A binder at this site on the acylphosphatase of a Thermoplasmata archaeon faces a mixed surface. A helix lies beside a β-sheet, and their valines, leucine and methionines are interspersed with charged and polar side chains. Covering the nonpolar groups therefore risks taking water away from their polar neighbours. All structures and outcomes described here are computed, and none has been tested in the laboratory.

Target sequence: MTASGRVDEVGVRLVFTGRVQGVYFRMNTKEEALRLGLRGWVRNLPDGRVEAWVEGDRRAVGQLLEYCQGDIPNAQVDMVDMEEGTISGDYPSFEIRM

Starting nanobody: QVQLQESGGGLVQAGGSLRLSCAASGRTSSIQAMGWFRQAPGKEREFVAAITWLLDFTNYADSVKGRFTISRDNAKNTVYLQMNSLKPEDTAVYYCAAIVRLSKTYKASYWGQGTQVTVSS

Structure prediction before any mutation:
């Protein structure tokens, strides 16, 4: 028997709007992404938002999104923009990008 | 530009079950999440449940956790709400919502016309 979706990876671009810079948002995002086995990067944008590219298991990506919206101390996420993209294979780990 | 069609409402005894459906059509590629809100007579519309389109991430109002389950069928652009252990206080018009930008409140961009759920004791 085969259970479709068990090898079910996704790549998504996330943009977080709110109080997300100067509150260790990127560091907390990286730590949780690594715990979840996710790959990609997170960076501050010049306009005050935070952008991430996240690849890996679909459920784990959802868990990271939930964590970032509600569990990062002193941060407040007001909006998230999400867009599916193509997994590139170029990210061996998860990094803060400048 | 997105149309939402609910179905599955009706009259049911307390303790019973209903399954609501909501089919999305039109420019559905912009949808990030779909969900359900409800409005009882004389009350404000309140959040019930939502599911993200891409990630299957779900959220529920505290009052329905453990009794209601939201799910989706990607091929049909349809979201479902399985409502079990229904109580008279679940009586309301249930509205399907489509969300094009995620927020903590699941602010809806498009609404369905609503379907009545009535739970009798």
């Amino acid at each position: 028997m085969t259970a479709s979706g068990r090898v079910d990876e996704v790549g998504v671009r996330l943009v977080f709007t709110g109080r997300v810079q100067g509150v260790y948002f990127r560091m907390n995002t990286k730590e949780e992404a690594l715990r979840l086995g996710l790959r990609g990067w997170v960076r501050n944008l010049p306009d005050g938002r935070v952008e991430a590219w996240v690849e890996g298991d679909r459920r784990a990506v959802g868990q990271l999104l939930e964590y970032c919206q509600g569990d990062i101390p002193n941060a407040q996420v007001d909006m998230v923009d999400m867009e599916e993209g193509t997994i590139s294979g170029d990210y061996p780990s998860f990094e803060i990008r400048m | 530009q997105v149309q939402l069609q609910e179905s599955g409402g009706g009259l049911v005894q307390a303790g019973g079950s209903l399954r609501l459906s909501c089919a999305a059509s039109g420019r559905t590629s912009s949808i990030q999440a779909m969900g359900w809100f409800r409005q009882a007579p004389g009350k404000e519309r309140e959040f019930v449940a939502a599911i993200t389109w891409l990630l299957d991430f779900t959220n529920y109002a505290d009052s329905v956790k453990g009794r209601f389950t939201i799910s989706r069928d990607n091929a049909k652009n349809t979201v479902y709400l399985q409502m079990n252990s229904l109580k008279p206080e679940d009586t309301a018009v249930y509205y399907c919502a489509a969300i094009v930008r995620l927020s903590k409140t699941y602010k809806a961009s498009y609404w369905g016309q609503g379907t009545q759920v009535t739970v009798s004791s």

Both chains are numbered sequentially, without an antibody numbering scheme. At the start, the binder's CDR2 places L54 against target V10, V12, M82 and E84, L55 against target V61, G62 and M82, and F57 against target E66. In CDR3, R101 forms a salt bridge with target D81, and L102 makes a main-chain hydrogen bond with target V80. Every mutation is in the binder, and each mutant is compared with the incumbent, the best design so far.

K104P is predicted to strengthen binding greatly. The CDR3 lysine only grazes target Q69, whereas proline rests against target Q69 and V77. Binder N59 also gains a hydrogen bond to target E66, and binder L102 settles onto target M82. The compact ring probably both fits this spot and stiffens the loop. The mutant becomes the incumbent.

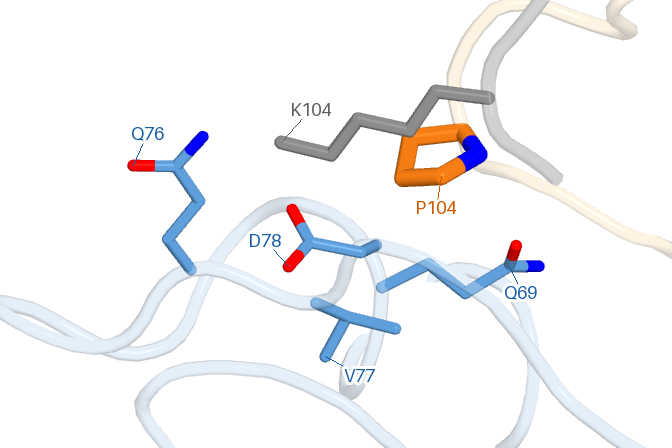
K104P beside target Q69, Q76, V77 and D78, with the old side chain in gray, the new one in orange and target residues in blue. Each close-up shows one of several predicted models, with close polar atoms joined by dashes; the text counts only contacts that most of the models share.

T52I brings a large predicted gain. The CDR2 threonine has no persistent target contact, while isoleucine lightly touches target L65 and M82. A hydrocarbon may suit these nonpolar neighbours better than a hydroxyl, although such light contact hardly explains the size of the effect. I52 is carried forward.

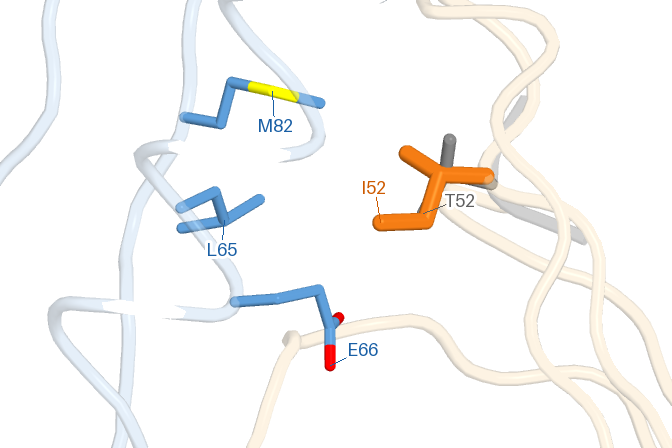
T52I with target L65, E66 and M82.

L102I leaves predicted binding essentially unchanged. Isoleucine loses the leucine's packing against target M82 but keeps the main-chain hydrogen bond to target V80, which may matter more than the exact side-chain shape. The incumbent keeps L102.

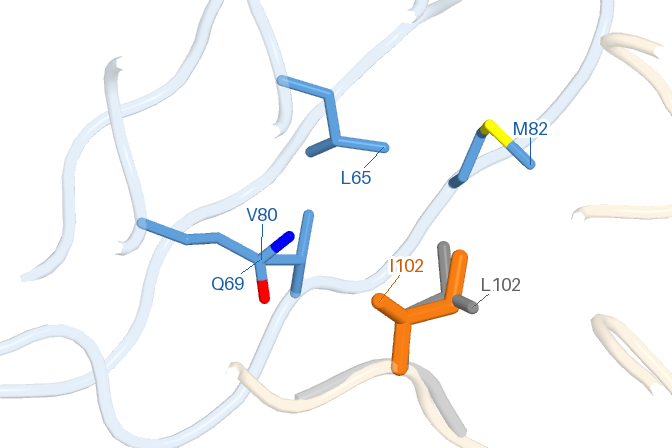
L102I with target L65, Q69, V80 and M82.

With D56L+P104A+Y106N, computed binding goes down sharply. L56 lies against target R58, which the aspartate only brushed, but A104 gives up the proline's packing and merely skims target V77 and D78. Position 106 has no lasting contact in either form. Binder L54, L55 and L102 also lose contact with target V10, R58 and M82, respectively. Removing the proline is a plausible cause, though not separable from the other mutations, and all are dropped.

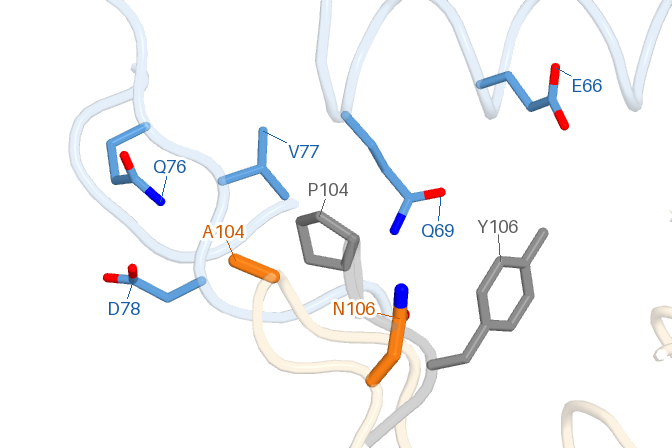
P104A and Y106N with target E66, Q69, Q76, V77 and D78.

Q32R+L55P+S103G is predicted to destabilize the complex severely and is discarded. The mutant cannot be placed reliably on the target, so its contacts are unknown. In the incumbent, L55 covers target R58, V61 and M82, while Q32 and S103 make only glancing contacts. Proline could distort CDR2 and glycine could loosen CDR3, but neither effect is isolated.

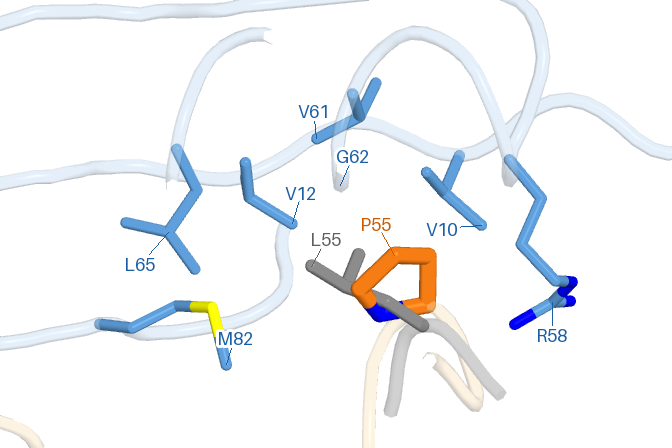
L55P with target V10, V12, R58, V61, G62, L65 and M82.

Q32I reduces predicted binding. The CDR1 glutamine grazes target M82, and isoleucine does little more at target V80 and M82. Binder I52 gains packing on target M82 and L54 on target V12, but L55 leaves target R58 and L102 leaves target M82. The mutation seems to reshuffle the contacts rather than add to them, and Q32 stays.

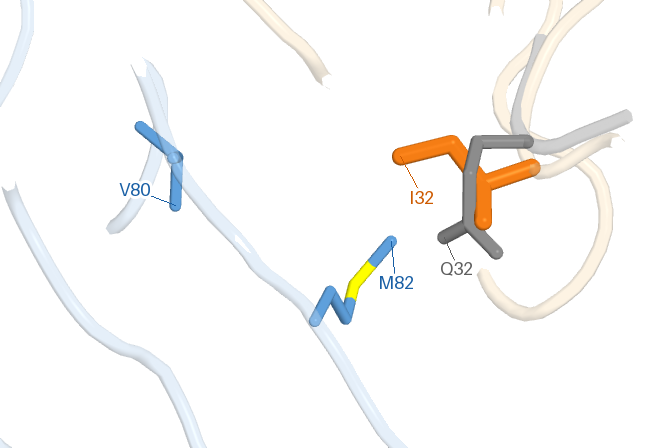
Q32I with target V80 and M82.

F57L gives a predicted loss. Phenylalanine spans G62, Q63 and E66 on the target helix, whereas leucine misses Q63. Binder L54 and L102 pick up packing on target V12 and V80, respectively, while L55 loses target R58. A flat ring probably covers this helical face better, helped by the opening that glycine leaves. F57 is retained.

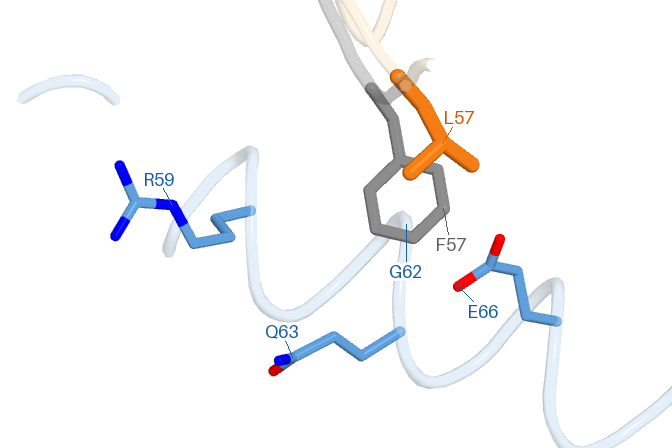
F57L with target R59, G62, Q63 and E66.

F57Y+V100L+Y106F is predicted to stabilize the complex. Tyrosine preserves the ring's contacts with target G62, Q63 and E66 and adds a hydrogen bond to E66, while binder N59 loses its own bond to that glutamate. Positions 100 and 106 have no steady target contact before or after. The new hydroxyl is an attractive explanation, but the other mutations could contribute by shaping CDR3. All three enter the incumbent.

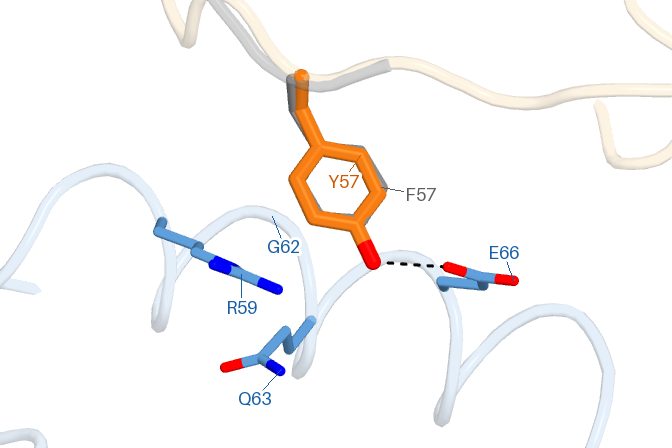
F57Y with target R59, G62, Q63 and E66.

For Y57F+R101I+S103N, predicted binding is much reduced, and the nanobody docks differently. F57 loses the tyrosine's helical contacts and only brushes target R59. I101 lies against target Q69, whereas arginine packed on target M79 and paired with D81, and N103 holds no contact. Removing polar partners for both target E66 and D81 may leave the original orientation poorly anchored. The mutant is set aside.

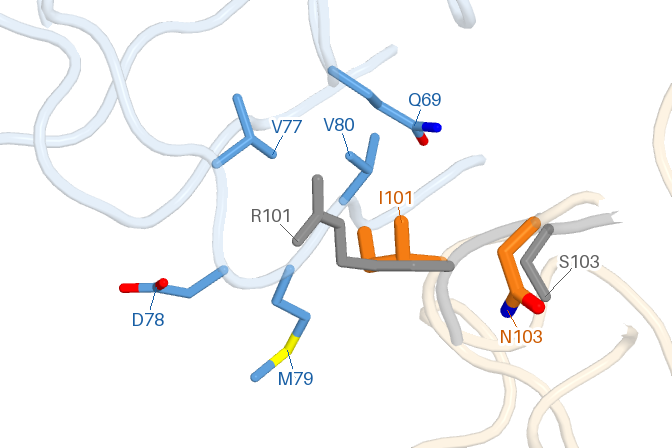
R101I and S103N, with the old binder laid onto the new pose, near target Q69, V77, D78, M79 and V80.

P104Y is predicted to weaken binding. Tyrosine keeps contact with target Q69 but reaches target G70 in place of V77. The larger ring thus gives up a nonpolar contact on the sheet and probably loses proline's restraint on the loop as well. P104 remains.

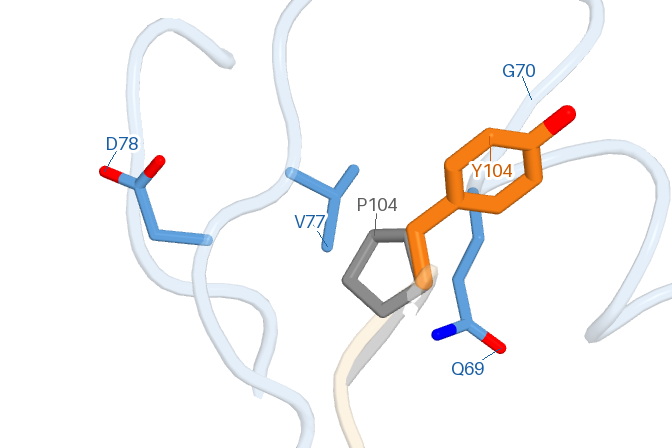
P104Y with target Q69, G70, V77 and D78.

L54M+L102I+S103L produces a large predicted loss. M54 keeps the backbone hydrogen bond to target R58 and the contacts with M82 and E84, but exchanges target V10 for E83. I102 stays bonded to target V80 and packs on V80 and M82, while L103 packs on target M79 and makes a backbone hydrogen bond to Q69. In CDR2, L55 loses target R58, and Y57 shifts its packing from target E66 to R59. Since L102I alone was neutral earlier, suspicion falls on the other two mutations. None is kept.

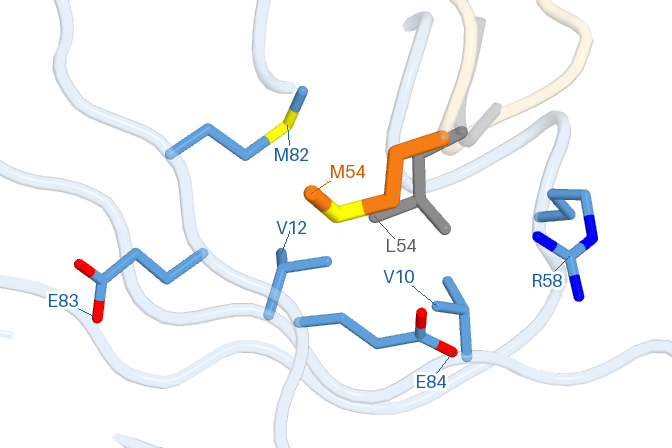
L54M with target V10, V12, R58, M82, E83 and E84.

Computed binding goes down with S103K. Lysine skims target Q69, D78 and M79 just as serine does, forming no salt bridge with the nearby aspartate. The only other change is added packing of binder L54 on target V12, so the contacts do not explain the loss. The incumbent keeps S103.

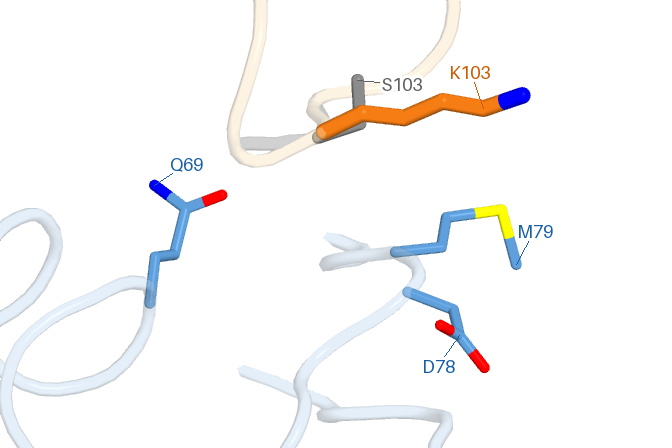
S103K with target Q69, D78 and M79.

P104F lowers predicted binding and is not adopted. Like tyrosine, phenylalanine lies against target Q69 and G70 and abandons V77. The matching result suggests that the tyrosine's hydroxyl was not the problem, and that proline's shape or rigidity is what counts.

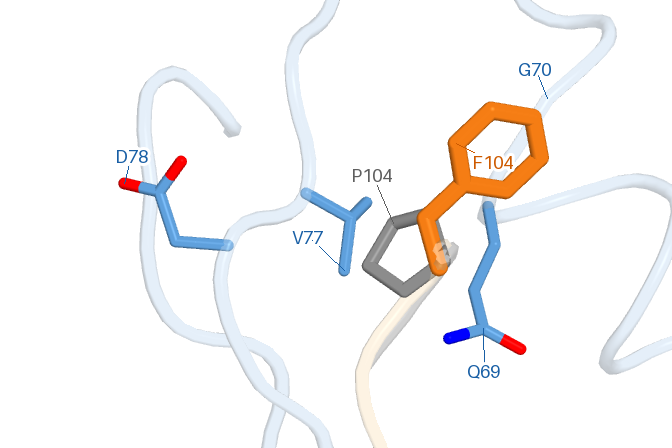
P104F with target Q69, G70, V77 and D78.

Q32K+W53L+T105G makes no appreciable difference to computed binding. K32 goes beyond the glutamine's light touch, forming a hydrogen bond to the backbone of target M82 and a salt bridge with target E83. Positions 53 and 105 remain without steady contacts. Meanwhile binder L55 loses target R58, and Y57 trades packing on target E66 for R59. Gains and losses may cancel, and the incumbent stands.

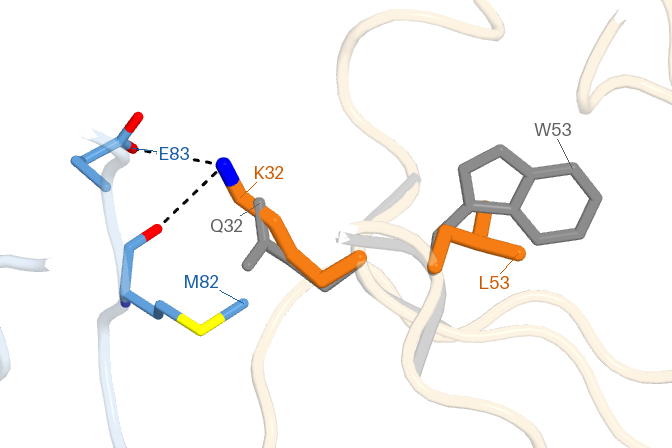
Q32K and W53L with target M82 and E83.

Q32Y is predicted to weaken binding greatly. Tyrosine forms a hydrogen bond to the backbone of target M82, which glutamine only grazes, and no other contact is lost. The contacts leave this result unexplained, but they show that an extra hydrogen bond does not guarantee a predicted gain. Q32 is kept.

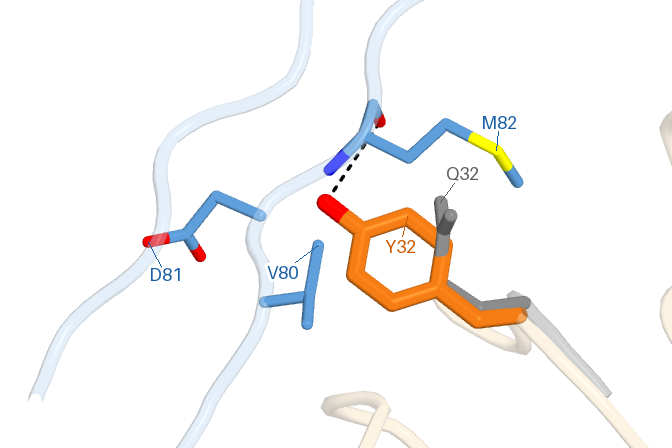
Q32Y with target V80, D81 and M82.

Y57K is predicted to destabilize the complex. Lysine forms a salt bridge with target E66 and still packs on G62 and E66. Like leucine at this position, however, it misses target Q63, and binder L55 loses target R58. An exposed ion pair apparently cannot replace the ring's broad coverage, so Y57 stays.

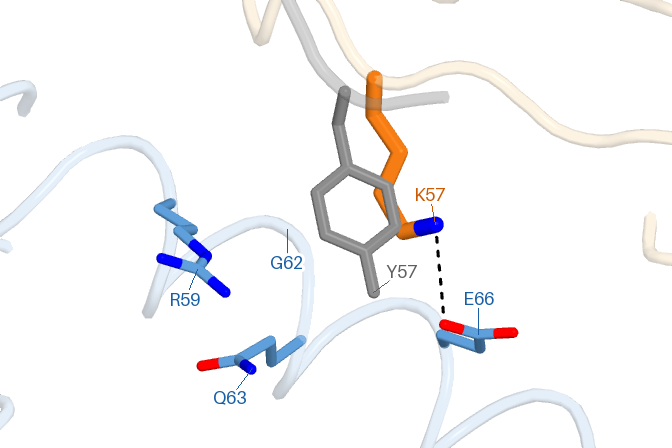
Y57K with target R59, G62, Q63 and E66.

With L102I, now made on the present incumbent, predicted binding is about the same. Isoleucine keeps both the main-chain hydrogen bond to target V80 and the leucine's packing on target M82. The isomers appear interchangeable here, and L102 is retained.

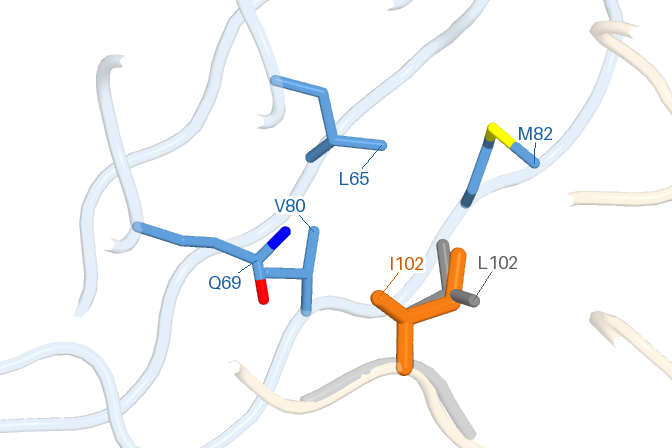
L102I with target L65, Q69, V80 and M82.

The best design overall carries T52I+F57Y+V100L+K104P+Y106F. Its predicted binding is greatly improved over the start, and its interface is modelled with confidence.

Final nanobody: QVQLQESGGGLVQAGGSLRLSCAASGRTSSIQAMGWFRQAPGKEREFVAAIIWLLDYTNYADSVKGRFTISRDNAKNTVYLQMNSLKPEDTAVYYCAAILRLSPTFKASYWGQGTQVTVSS

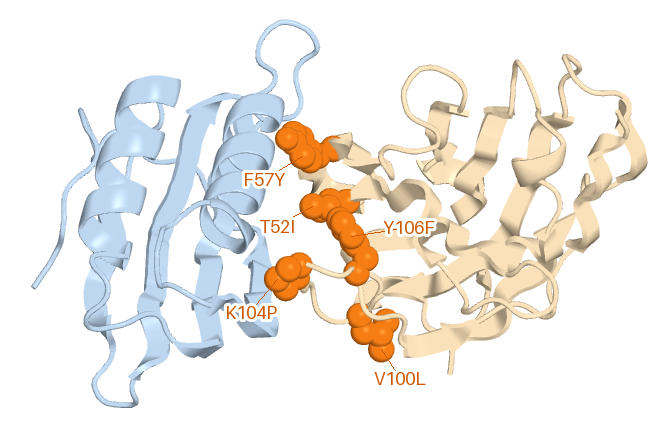
The whole final complex, with the target in pale blue, the binder in pale orange and the side chains that differ from the start as orange spheres.

The predictions favor a binder that grips helix and sheet together. In CDR2, aliphatic side chains at 52, 54 and 55 gather around target M82, with L54 also covering target V10 and bonding through its backbone to R58, and L55 covering target V61. Position 57 calls for an aromatic ring across target G62, Q63 and E66, with tyrosine adding a hydrogen bond to E66. In CDR3, the preferred arrangement is arginine at 101 paired with target D81, leucine or isoleucine at 102 with its main chain bonded to target V80, and proline at 104 against target Q69 and V77. The case for L54, L55 and R101 rests on their contacts and on combined mutants only.

The predictions disfavor lysine or aromatic rings at 104, leucine or lysine at 57, lysine at 103, and isoleucine or tyrosine at 32. At this site, close nonpolar fit appears to be a better guide than an added salt bridge or hydrogen bond.